The target was the antirestriction protein ArdA from Paenibacillus flagellatus.

Target sequence: MVEIKVYISNLAKYNDGELVGDWITLPTDSEILESFIEKILGEDDEYAIHDYEAFFSIYEFDNPYKLNELLQQLKSYDSRLIQSLFYNLSSLEDVLRVLGSGEYSCYYDMESMQDVGL

Starting antibody Fv, with heavy and light chains each numbered sequentially: VH: QVQLVQSGAEVKKPGSSVKVSCKASGYTFNVHAVHWVRQAPGQGLEWMGVIYIGEDITDYNQRFKGRVTITADESTSTAYMELSSLRSEDTAVYYCARTADGKFGLAYWGQGTLVTVSS VL: DIVMTQTPLSLSVTPGQPASISCRSSRSLLSSGGKRRLHWYLQKPGQSPQLLIYKASNRHIGVPDRFSGSGSGTDFTLKISRVEAEDVGVYYCSQTLESPYTFGQGTKLEIK

Backbone model:
């Protein structure tokens, strides 16, 4: 199963020269994620993703709630299969669509499925 | 669009049990906790408990200790609330609900299920 | 349990006039993350509750800007700047700081 880590930063503090933030592992429950972001933000309103540990690129203003939701849907699939499909599709939404349809032999049978040993 | 569709009204005798279902659609079921809230006729709202589906963790209002069980079936995207040892005071409309993106305010509500407990 | 107390319990308002509902909690509703864990709902006749305000002052999407929330600590207020006929129903505050989550008794708003 796929898990990633993101570092969520308080932007107001960052812009004031303070490093206020922490790491969270995704996927997780939406209320747990919200509680985590609340602790980082305190009275401030804006956060950003300033670091990550993932097999794909994550951008500073990506939505961690949407990312969390996609990863929850991918949770039951083999991480090597997900990575192979992502290599060909470059979009987690498209990986999920292909996995849900069952048609991933069209995408992987040339290179990526051989790579994951299927 | 997010929808929570509950099972139909039920009439029960004291001492029996009721199990109310809440079918979710339009979102990823195991990402969002399902809360249960009830409302007796002419009365206010009472929180019964919550299930964090992906973590398989429940938290119950202790007023219902031992009588309420909240479960979920991920394969059917359905949450359940079972209330046992029913009494006439348990006559109420039972709601399932969830937050918008975990913001703790309950933004999405089922249509409610009337459970009538009478002899 | 955190007790939530609403005042008034009933309110009769002329259309176009303002309305104000108070909610007091038995303990501070400030979370360790600095957010006020207080929410407001409207239950229109025959309907499920609908979220108006979350975390004391944030309007839920689609809620008209005539609704506003304020307050801190233990004392919170919902204001309606100009009451309209569609605002009829019962208003509830609730806390989500600690389990069990609790609601105020409700405030019934009517048009006179």
């Amino acid at each position: 199963m796929v898990e990633i880590k993101v570092y969520i930063s308080n932007l107001a503090k960052y812009n004031d020269g303070e490093l206020v933030g922490d790491w969270i592992t995704l996927p997780t429950d939406s209320e747990i994620l919200e509680s985590f972001i609340e602790k980082i933000l305190g009275e401030d309103d804006e956060y950003a993703i300033h670091d990550y540990e993932a097999f794909f690129s994550i951008y500073e203003f990506d939505n961690p709630y949407k990312l969390n939701e996609l990863l929850q849907q991918l949770k039951s699939y083999d991480s090597r299969l997900i990575q192979s499909l992502f290599y060909n599709l470059s979009s987690l939404e498209d990986v999920l669509r292909v996995l849900g349809s069952g048609e991933y032999s069209c995408y992987y049978d040339m290179e990526s499925m051989q790579d994951v040993g299927l | 669009q997010v929808q929570l569709v509950q099972s139909g009204a039920e009439v029960k005798k004291p001492g029996s049990s009721v199990k109310v279902s809440c079918k979710a659609s339009g979102y990823t079921f195991n990402v969002h906790a399902v809360h249960w809230v009830r409302q007796a006729p002419g009365q206010g709202l009472e929180w019964m408990g919550v299930i964090y589906i992906g973590e398989d963790i429940t938290d119950y209002n202790q007023r219902f200790k031992g009588r309420v069980t909240i479960t979920a079936d991920e394969s059917t995207s359905t949450a359940y609330m079972e209330l046992s040892s029913l009494r006439s005071e348990d006559t109420a409309v039972y709601y399932c609900a969830r937050t918008a993106d975990g913001k703790f305010g309950l933004a999405y509500w089922g249509q409610g299920t009337l459970v009538t407990v009478s002899s | 349990d955190i007790v939530m107390t609403q005042t008034p319990l009933s309110l009769s308002v002329t259309p176009g006039q303002p309305a104000s509902i108070s909610c007091r909690s038995s303990r501070s509703l400030l979370s360790s993350g600095g957010k006020r864990r207080l929410h407001w709902y409207l239950q229109k006749p025959g309907q499920s509750p609908q979220l108006l305000i979350y975390k004391a002052s944030n309007r839920h999407i689609g809620v008209p800007d005539r609704f506003s929330g304020s307050g801190s600590g233990t004392d919170f207020t919902l204001k309606i700047s100009r009451v309209e006929a569609e605002d009829v129903g019962v208003y509830y505050c609730s806390q989500t700081l600690e389990s069990p989550y609790t609601f105020g008794q409700g405030t019934k708003l009517e048009i006179k």

All structures and outcomes described here were predicted by a model, and none was checked by experiment.

The first variant carried light Gly33Tyr in CDR-L1, where the glycine formed a backbone-to-backbone hydrogen bond with target Gly42. It was predicted to bind worse than the starting design, which remained the running best. The model could not place the variant reliably, so the cost was hard to trace, though in this setting a bulky ring may have disturbed the close approach of the backbones.

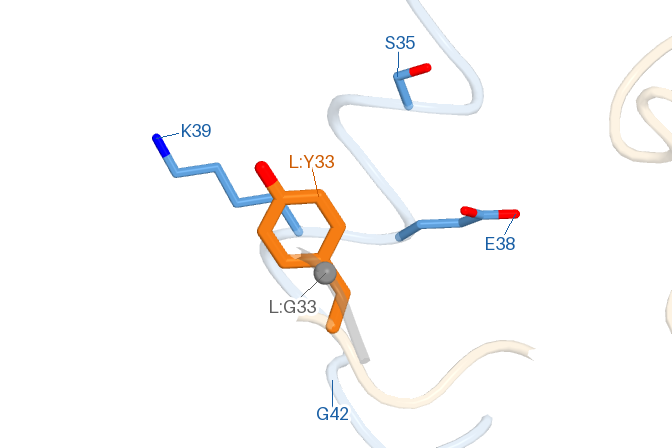
Light Gly33Tyr near target Glu38, Lys39 and Gly42, with the old side chain gray, the new one orange and target residues blue. Dashes in these pictures mark polar contacts in a single prediction; the text goes by what most predictions agree on, which may be fewer bonds.

The next variant combined heavy His32Tyr, heavy Gly54Arg and light Lys35Arg. His32, in CDR-H1, lay against target Ser30 and hydrogen-bonded to it, while Gly54, in CDR-H2, only grazed target Lys75. Lys35, in CDR-L1, rested on target Glu38 and hydrogen-bonded to the backbone of Gly42 and Asp44. Predicted affinity fell sharply, and no dependable binding geometry emerged. An arginine near target Lys75 might have been repelled, but the edits could not be judged separately.

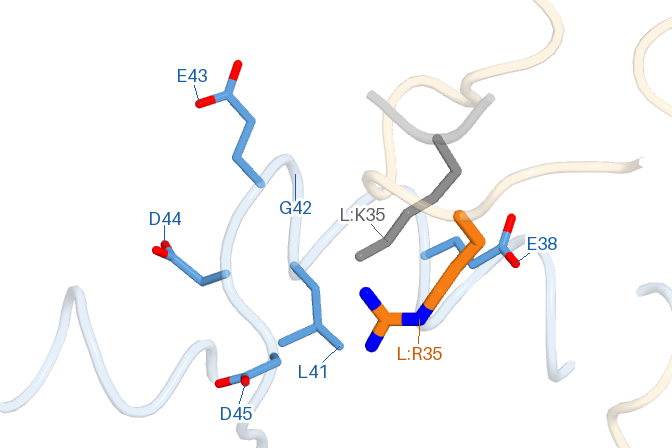
Light Lys35Arg beside target Glu38 and the stretch from Leu41 to Asp45.

Heavy Tyr52Ile replaced a CDR-H2 ring that lay against target Asp29 and Glu31. This variant was much less likely to bind, by the model, and its position on the target was uncertain. A short, branched isoleucine probably could not supply the broad, flat surface that tyrosine offered those side chains.

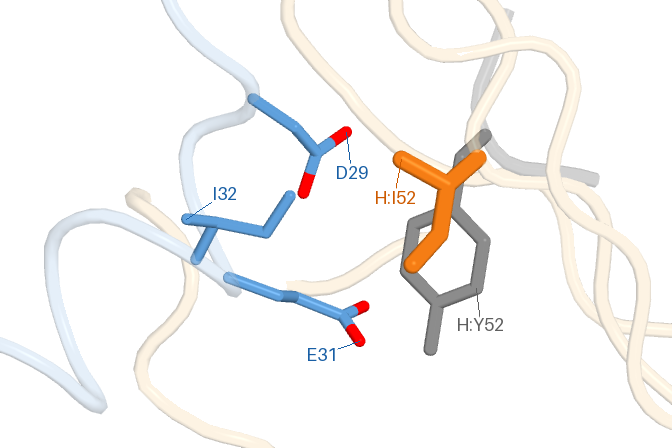
Heavy Tyr52Ile with target Asp29, Glu31 and Ile32.

In CDR-H3, heavy Phe104Leu changed a residue that sat against the target's helical Glu31 and Glu34. Predicted binding was essentially unchanged, and the starting design stayed the running best. Leucine touched the same glutamates. Elsewhere, heavy His35 settled against target Glu31, heavy Tyr52 reached target Ile32, and light Ser31 hydrogen-bonded to target Glu38. Aromaticity seemed dispensable here, perhaps because leucine could also cover the glutamates' nonpolar stems.

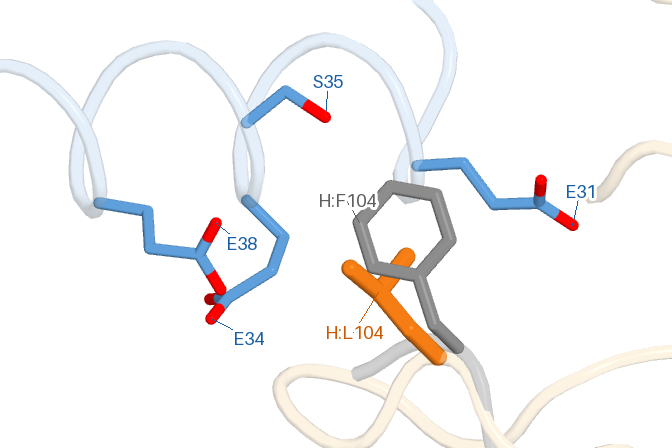
Heavy Phe104Leu facing target Glu31, Glu34, Ser35 and Glu38.

Heavy Phe104Trp put a larger ring at that same contact with target Glu31 and Glu34. The calculation strongly disfavored it and gave no trustworthy arrangement of the complex. Since phenylalanine and leucine both fitted, the indole was probably too large for the space beside the helix.

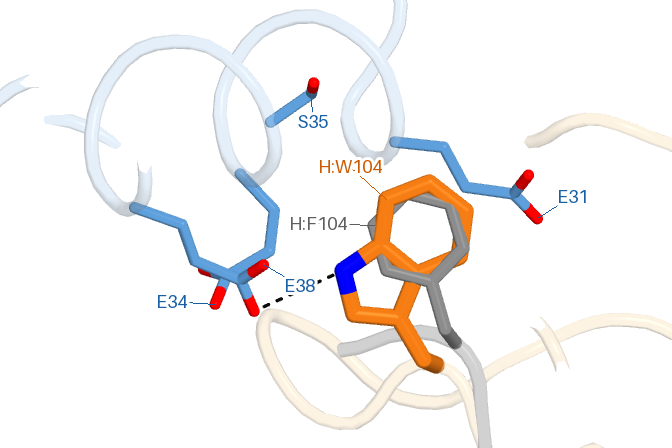
Heavy Phe104Trp facing target Glu31, Glu34, Ser35 and Glu38.

Heavy His32Tyr, heavy Phe104Leu and light Lys35Arg were then made together. The old residues contacted, respectively, target Ser30, the Glu31 and Glu34 pair, and Glu38 with the nearby loop backbone. The modelled interaction got stronger, and this variant became the running best. Tyr32 still touched target Ser30, without the hydrogen bond, and Leu104 retained the glutamate contacts. Arg35 kept the lysine's contacts and added a salt bridge to target Asp45, while light Ser31 hydrogen-bonded to target Glu38.

Arginine's long reach and multiple hydrogen-bond donors plausibly suited the acidic loop, although no edit could take sole credit. His32Tyr and Lys35Arg had fared badly alongside Gly54Arg, which suggested that Arg54 had been the problem or that they needed Leu104.

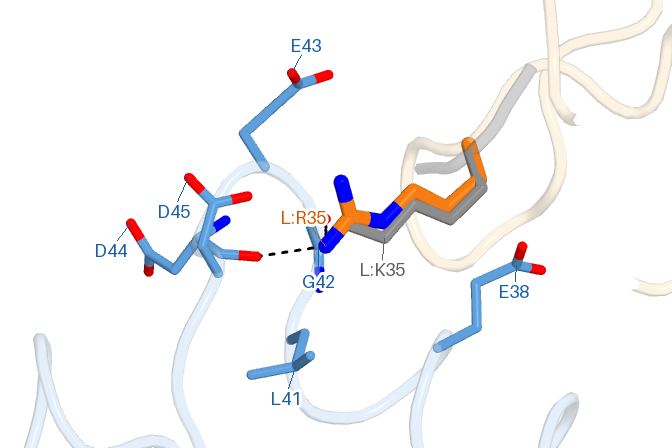
Light Lys35Arg with target Glu38, Gly42, Asp44 and Asp45.

Light Ser32Pro altered a CDR-L1 residue that made only glancing contact with target Lys39. Predicted affinity dropped steeply from the running best, and the model settled on no clear binding mode. So faint a contact hardly explained the loss. Proline restricts the backbone and lacks an amide hydrogen, so it may have distorted the loop carrying light Arg35.

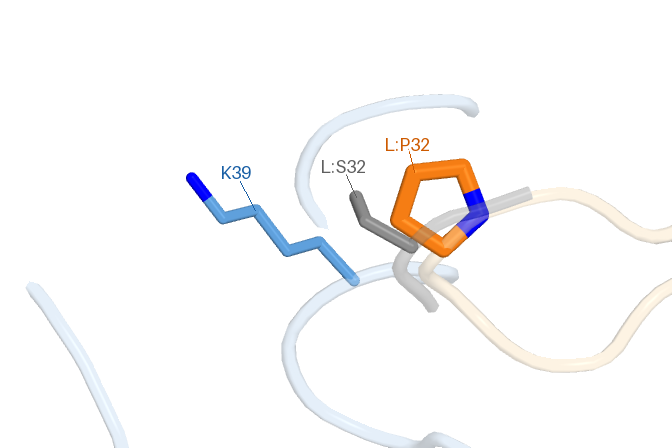
Light Ser32Pro next to target Lys39.

The following variant paired heavy Asn30Ser with light Gly33Tyr. Asn30, in CDR-H1, leaned on target Gln72, and Gly33 still had its backbone bond to target Gly42. The pair was predicted to bind far better, and both edits joined the running best. Heavy Ser30 hydrogen-bonded to target Gln72, and light Tyr33 exchanged the backbone bond for contact with target Lys39. Heavy Tyr32 gained a hydrogen bond to target Glu69, while light Ser31 lost its bond to target Glu38.

The shorter serine may have positioned its donor better, and tyrosine could lie along the lysine's hydrocarbon chain. Because Gly33Tyr alone had been disfavored in the starting design, its value apparently depended on the rest of the antibody.

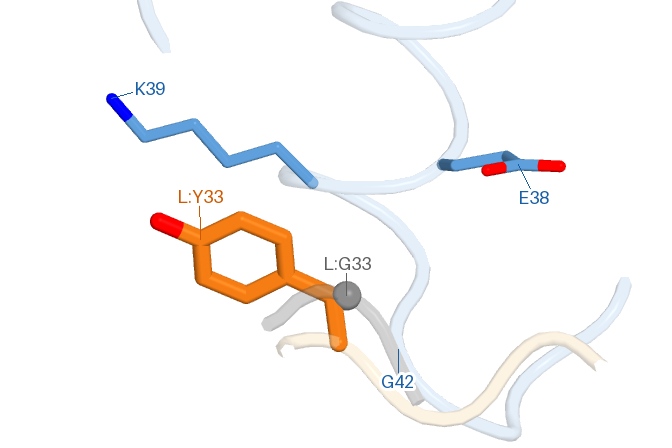
Light Gly33Tyr among target Glu38, Lys39 and Gly42.

Heavy Tyr52Asn, light Arg35His and light Lys55Tyr came next. Tyr52 covered target Asp29 and Glu31, Arg35 held the acidic loop, and Lys55, in CDR-L2, formed salt bridges with target Glu34 and Glu38. By the model, binding became much less likely, with no well-defined complex. Giving up positive charges opposite an acidic surface was a plausible cause, as was losing the Tyr52 ring, but their shares were unknown.

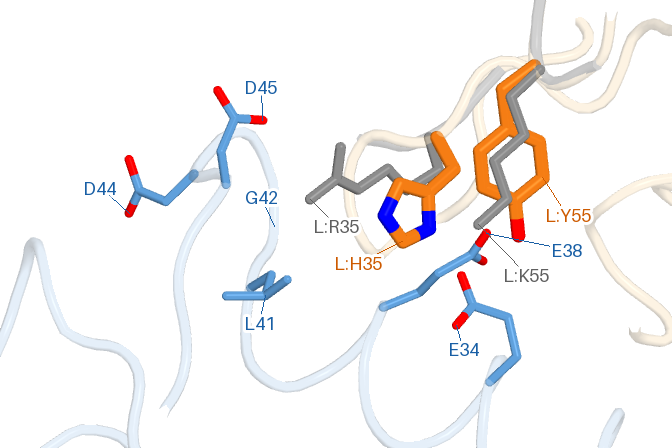
Light Arg35His and Lys55Tyr, overlaid on the earlier design's pose, with target Glu34, Glu38, Asp44 and Asp45.

Light Arg35Tyr by itself replaced the residue that touched target Glu38, bonded to the Gly42 and Asp44 backbone, and paired with Asp45. The modelled interaction got much weaker, and the antibody could not be placed with confidence. A neutral, rigid ring cannot form a salt bridge and probably could not reach the backbone oxygens as lysine and arginine had.

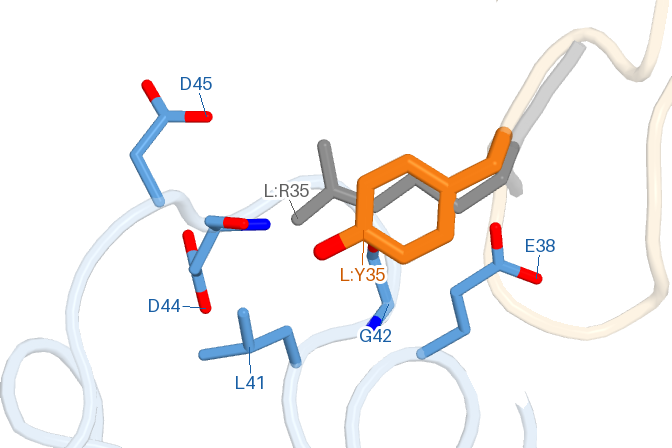
Light Arg35Tyr, overlaid on the earlier design's pose, with target Glu38, Gly42, Asp44 and Asp45.

Light Tyr33Ala and light Lys55Arg changed the ring resting on target Lys39 and the lysine paired with target Glu34 and Glu38. This combination was heavily disfavored by the calculation, which left its binding geometry unresolved. Alanine probably gave up the ring's contact surface. Arginine preserved the charge but might have fitted poorly between the glutamates, and either edit could have been responsible.

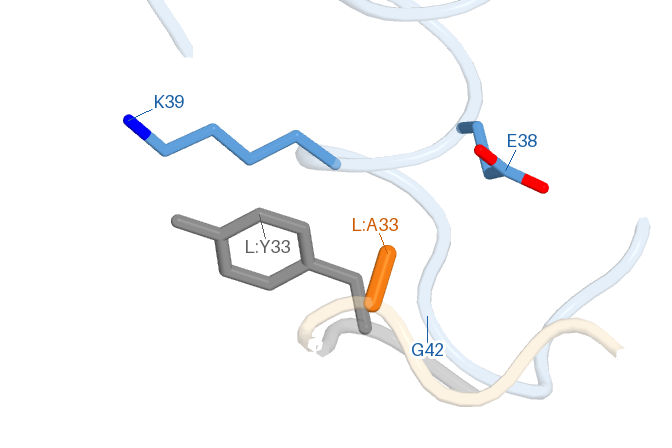
Light Tyr33Ala near target Glu38, Lys39 and Gly42.

Heavy Leu104Val shortened the side chain lying against target Glu31 and Glu34. A large fall in predicted affinity followed, without a reliable structure of the complex. Valine branches close to the backbone and may have fallen short of the helix. Together with the tryptophan result, this suggested a narrow size range that included leucine and phenylalanine.

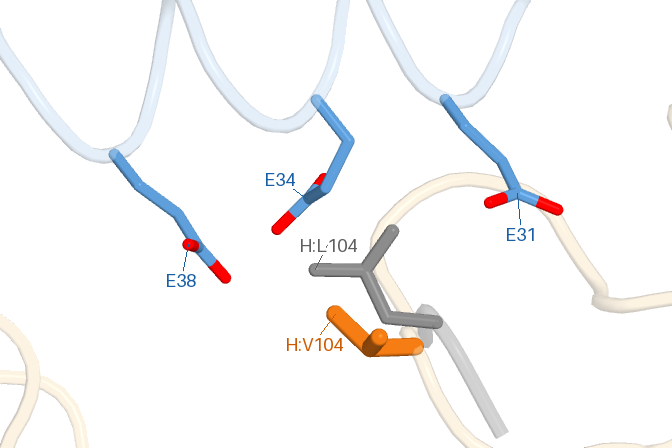
Heavy Leu104Val opposite target Glu31, Glu34 and Glu38.

Another variant joined heavy Gly102Phe to light Arg35Ser. Gly102, in CDR-H3, just brushed target Glu34 and Tyr65, whereas Arg35 anchored the acidic loop. It was predicted to bind far worse, and its placement remained unclear. Serine lacked the charge and length that position 35 seemed to need, and phenylalanine may also have crowded the target, though neither effect was isolated.

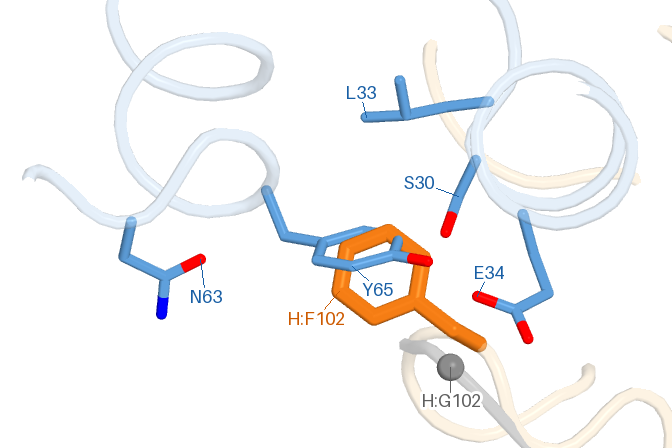
Heavy Gly102Phe, overlaid on the earlier design's pose, with target Ser30, Glu34 and Tyr65.

Heavy Ser30Thr was combined with two reversions, heavy Leu104Phe and light Tyr33Gly. Ser30 had hydrogen-bonded to target Gln72, Leu104 had touched target Glu31 and Glu34, and Tyr33 had rested on target Lys39. The modelled interaction weakened greatly. Thr30 nevertheless kept the hydrogen bond and pressed against target Gln72, Phe104 additionally reached target Ser35, and Gly33 recovered its bond to target Gly42.

Elsewhere, heavy Val31 gained contact with target Glu69 and light Ser31 bonded to target Glu38, but hydrogen bonds from heavy Tyr32 to target Glu69 and heavy Thr99 to target Glu31 disappeared. Those losses and the missing Tyr33 ring may have mattered, though the contacts did not clearly explain so large a drop.

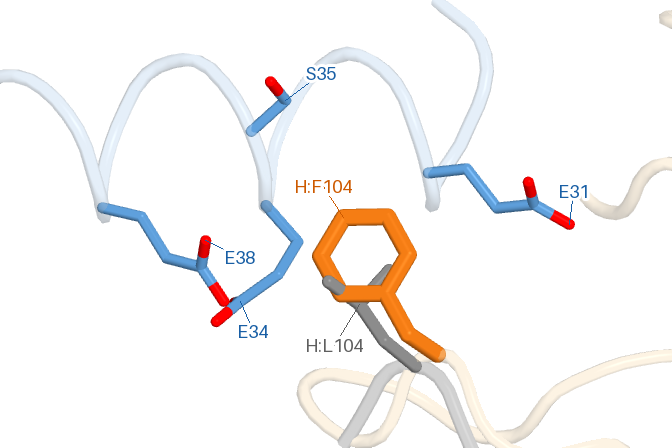
Heavy Leu104Phe against target Glu31, Glu34, Ser35 and Glu38.

Heavy Gly54Leu added a side chain at a CDR-H2 position that had no lasting contact with the target. Predicted affinity rose, and the edit was carried into the running best. Leu54 nestled against target Pro27 and Thr28, while heavy Tyr32 also came to rest on target Glu69 and light Tyr33 on target Glu38. Leucine probably buried previously unused nonpolar surface on this loop, a role less suited to the charged arginine tried earlier.

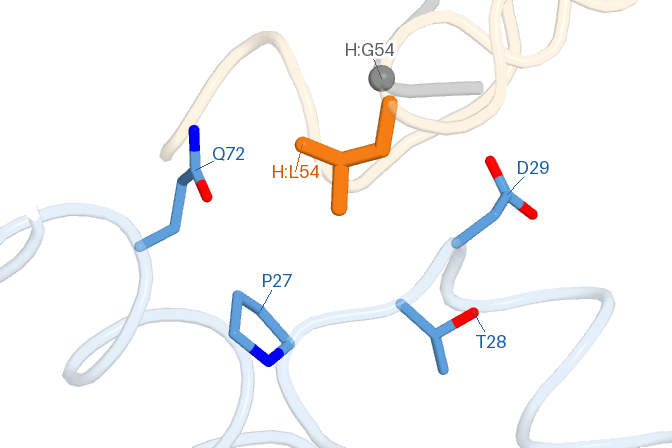
Heavy Gly54Leu beside target Pro27, Thr28, Asp29 and Gln72.

Heavy Thr99Ile, Asp101Gly and Lys103Thr reworked CDR-H3. Thr99 touched target Glu31, and Lys103 had no persistent partner. Asp101 hydrogen-bonded to target Ser30 and lay against target Tyr65, though close to the like charge of target Glu69. The model rated this variant far less likely to bind and found no convincing way to seat it. Any relief of charge repulsion was perhaps outweighed by lost polar contacts or a floppier loop.

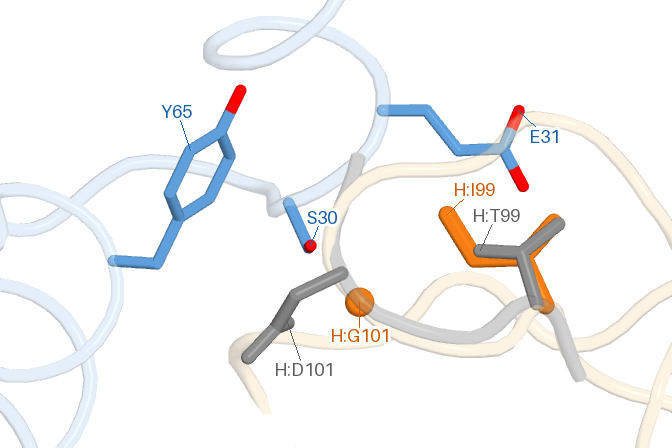
Heavy Thr99Ile and Asp101Gly with target Ser30, Glu31 and Tyr65.

Heavy Val31Phe, Tyr52Ser and Leu54Tyr were tried as a group. Val31, in CDR-H1, made a backbone hydrogen bond with target Ser30 and touched target Gln72. Tyr52 lay on target Asp29 and Glu31, and Leu54 on target Pro27 and Thr28. The calculation strongly disfavored the group, and no credible complex resulted. Every replacement of Tyr52 had now accompanied a large predicted loss, although the new rings at 31 and 54 might also have been too bulky.

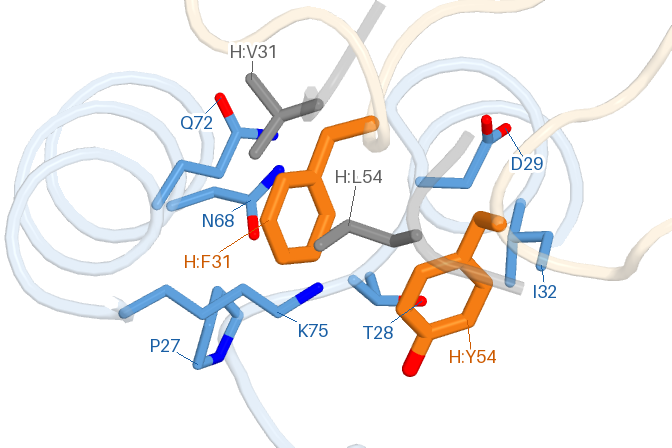
Heavy Val31Phe and Leu54Tyr near target Pro27, Thr28, Asp29 and Gln72.

The best design overall carried heavy Asn30Ser, His32Tyr, Gly54Leu and Phe104Leu, with light Gly33Tyr and Lys35Arg. It was predicted to bind far better than the starting antibody, and its interface was modelled with confidence.

Final sequence: VH: QVQLVQSGAEVKKPGSSVKVSCKASGYTFSVYAVHWVRQAPGQGLEWMGVIYILEDITDYNQRFKGRVTITADESTSTAYMELSSLRSEDTAVYYCARTADGKLGLAYWGQGTLVTVSS VL: DIVMTQTPLSLSVTPGQPASISCRSSRSLLSSYGRRRLHWYLQKPGQSPQLLIYKASNRHIGVPDRFSGSGSGTDFTLKISRVEAEDVGVYYCSQTLESPYTFGQGTKLEIK

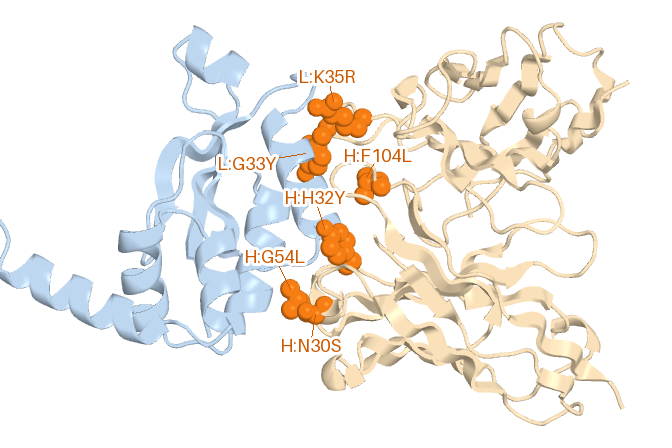
The final complex, with the target pale blue, the antibody pale orange and side chains that differ from the start as orange spheres.

Against this acidic target, the predictions favored long, positive side chains on the light chain: Arg35 for the Gly42 to Asp45 loop, Arg37 for Glu38, and Lys55 for Glu34 and Glu38. On the heavy chain, they favored a ring at 52 over target Asp29 and Glu31, leucine at 54 against target Pro27 and Thr28, and a medium-sized hydrophobic residue at 104 against target Glu31 and Glu34. Heavy Thr28, Ser30 and Tyr32 supplied hydrogen bonds to the target helix bearing Glu69, Gln72 and Gln73, while the backbone of heavy Val31 and Ala33 held target Ser30 and Asp29. Light Tyr33, over target Glu38 and Lys39, was favored only in combination with other edits.

The predictions argued against removing the charge at light 35, replacing heavy Tyr52, putting proline at light 32, or using tryptophan or valine at heavy 104. They also disfavored the joint replacement of heavy Thr99, Asp101 and Lys103, so the CDR-H3 polar contacts appeared worth preserving.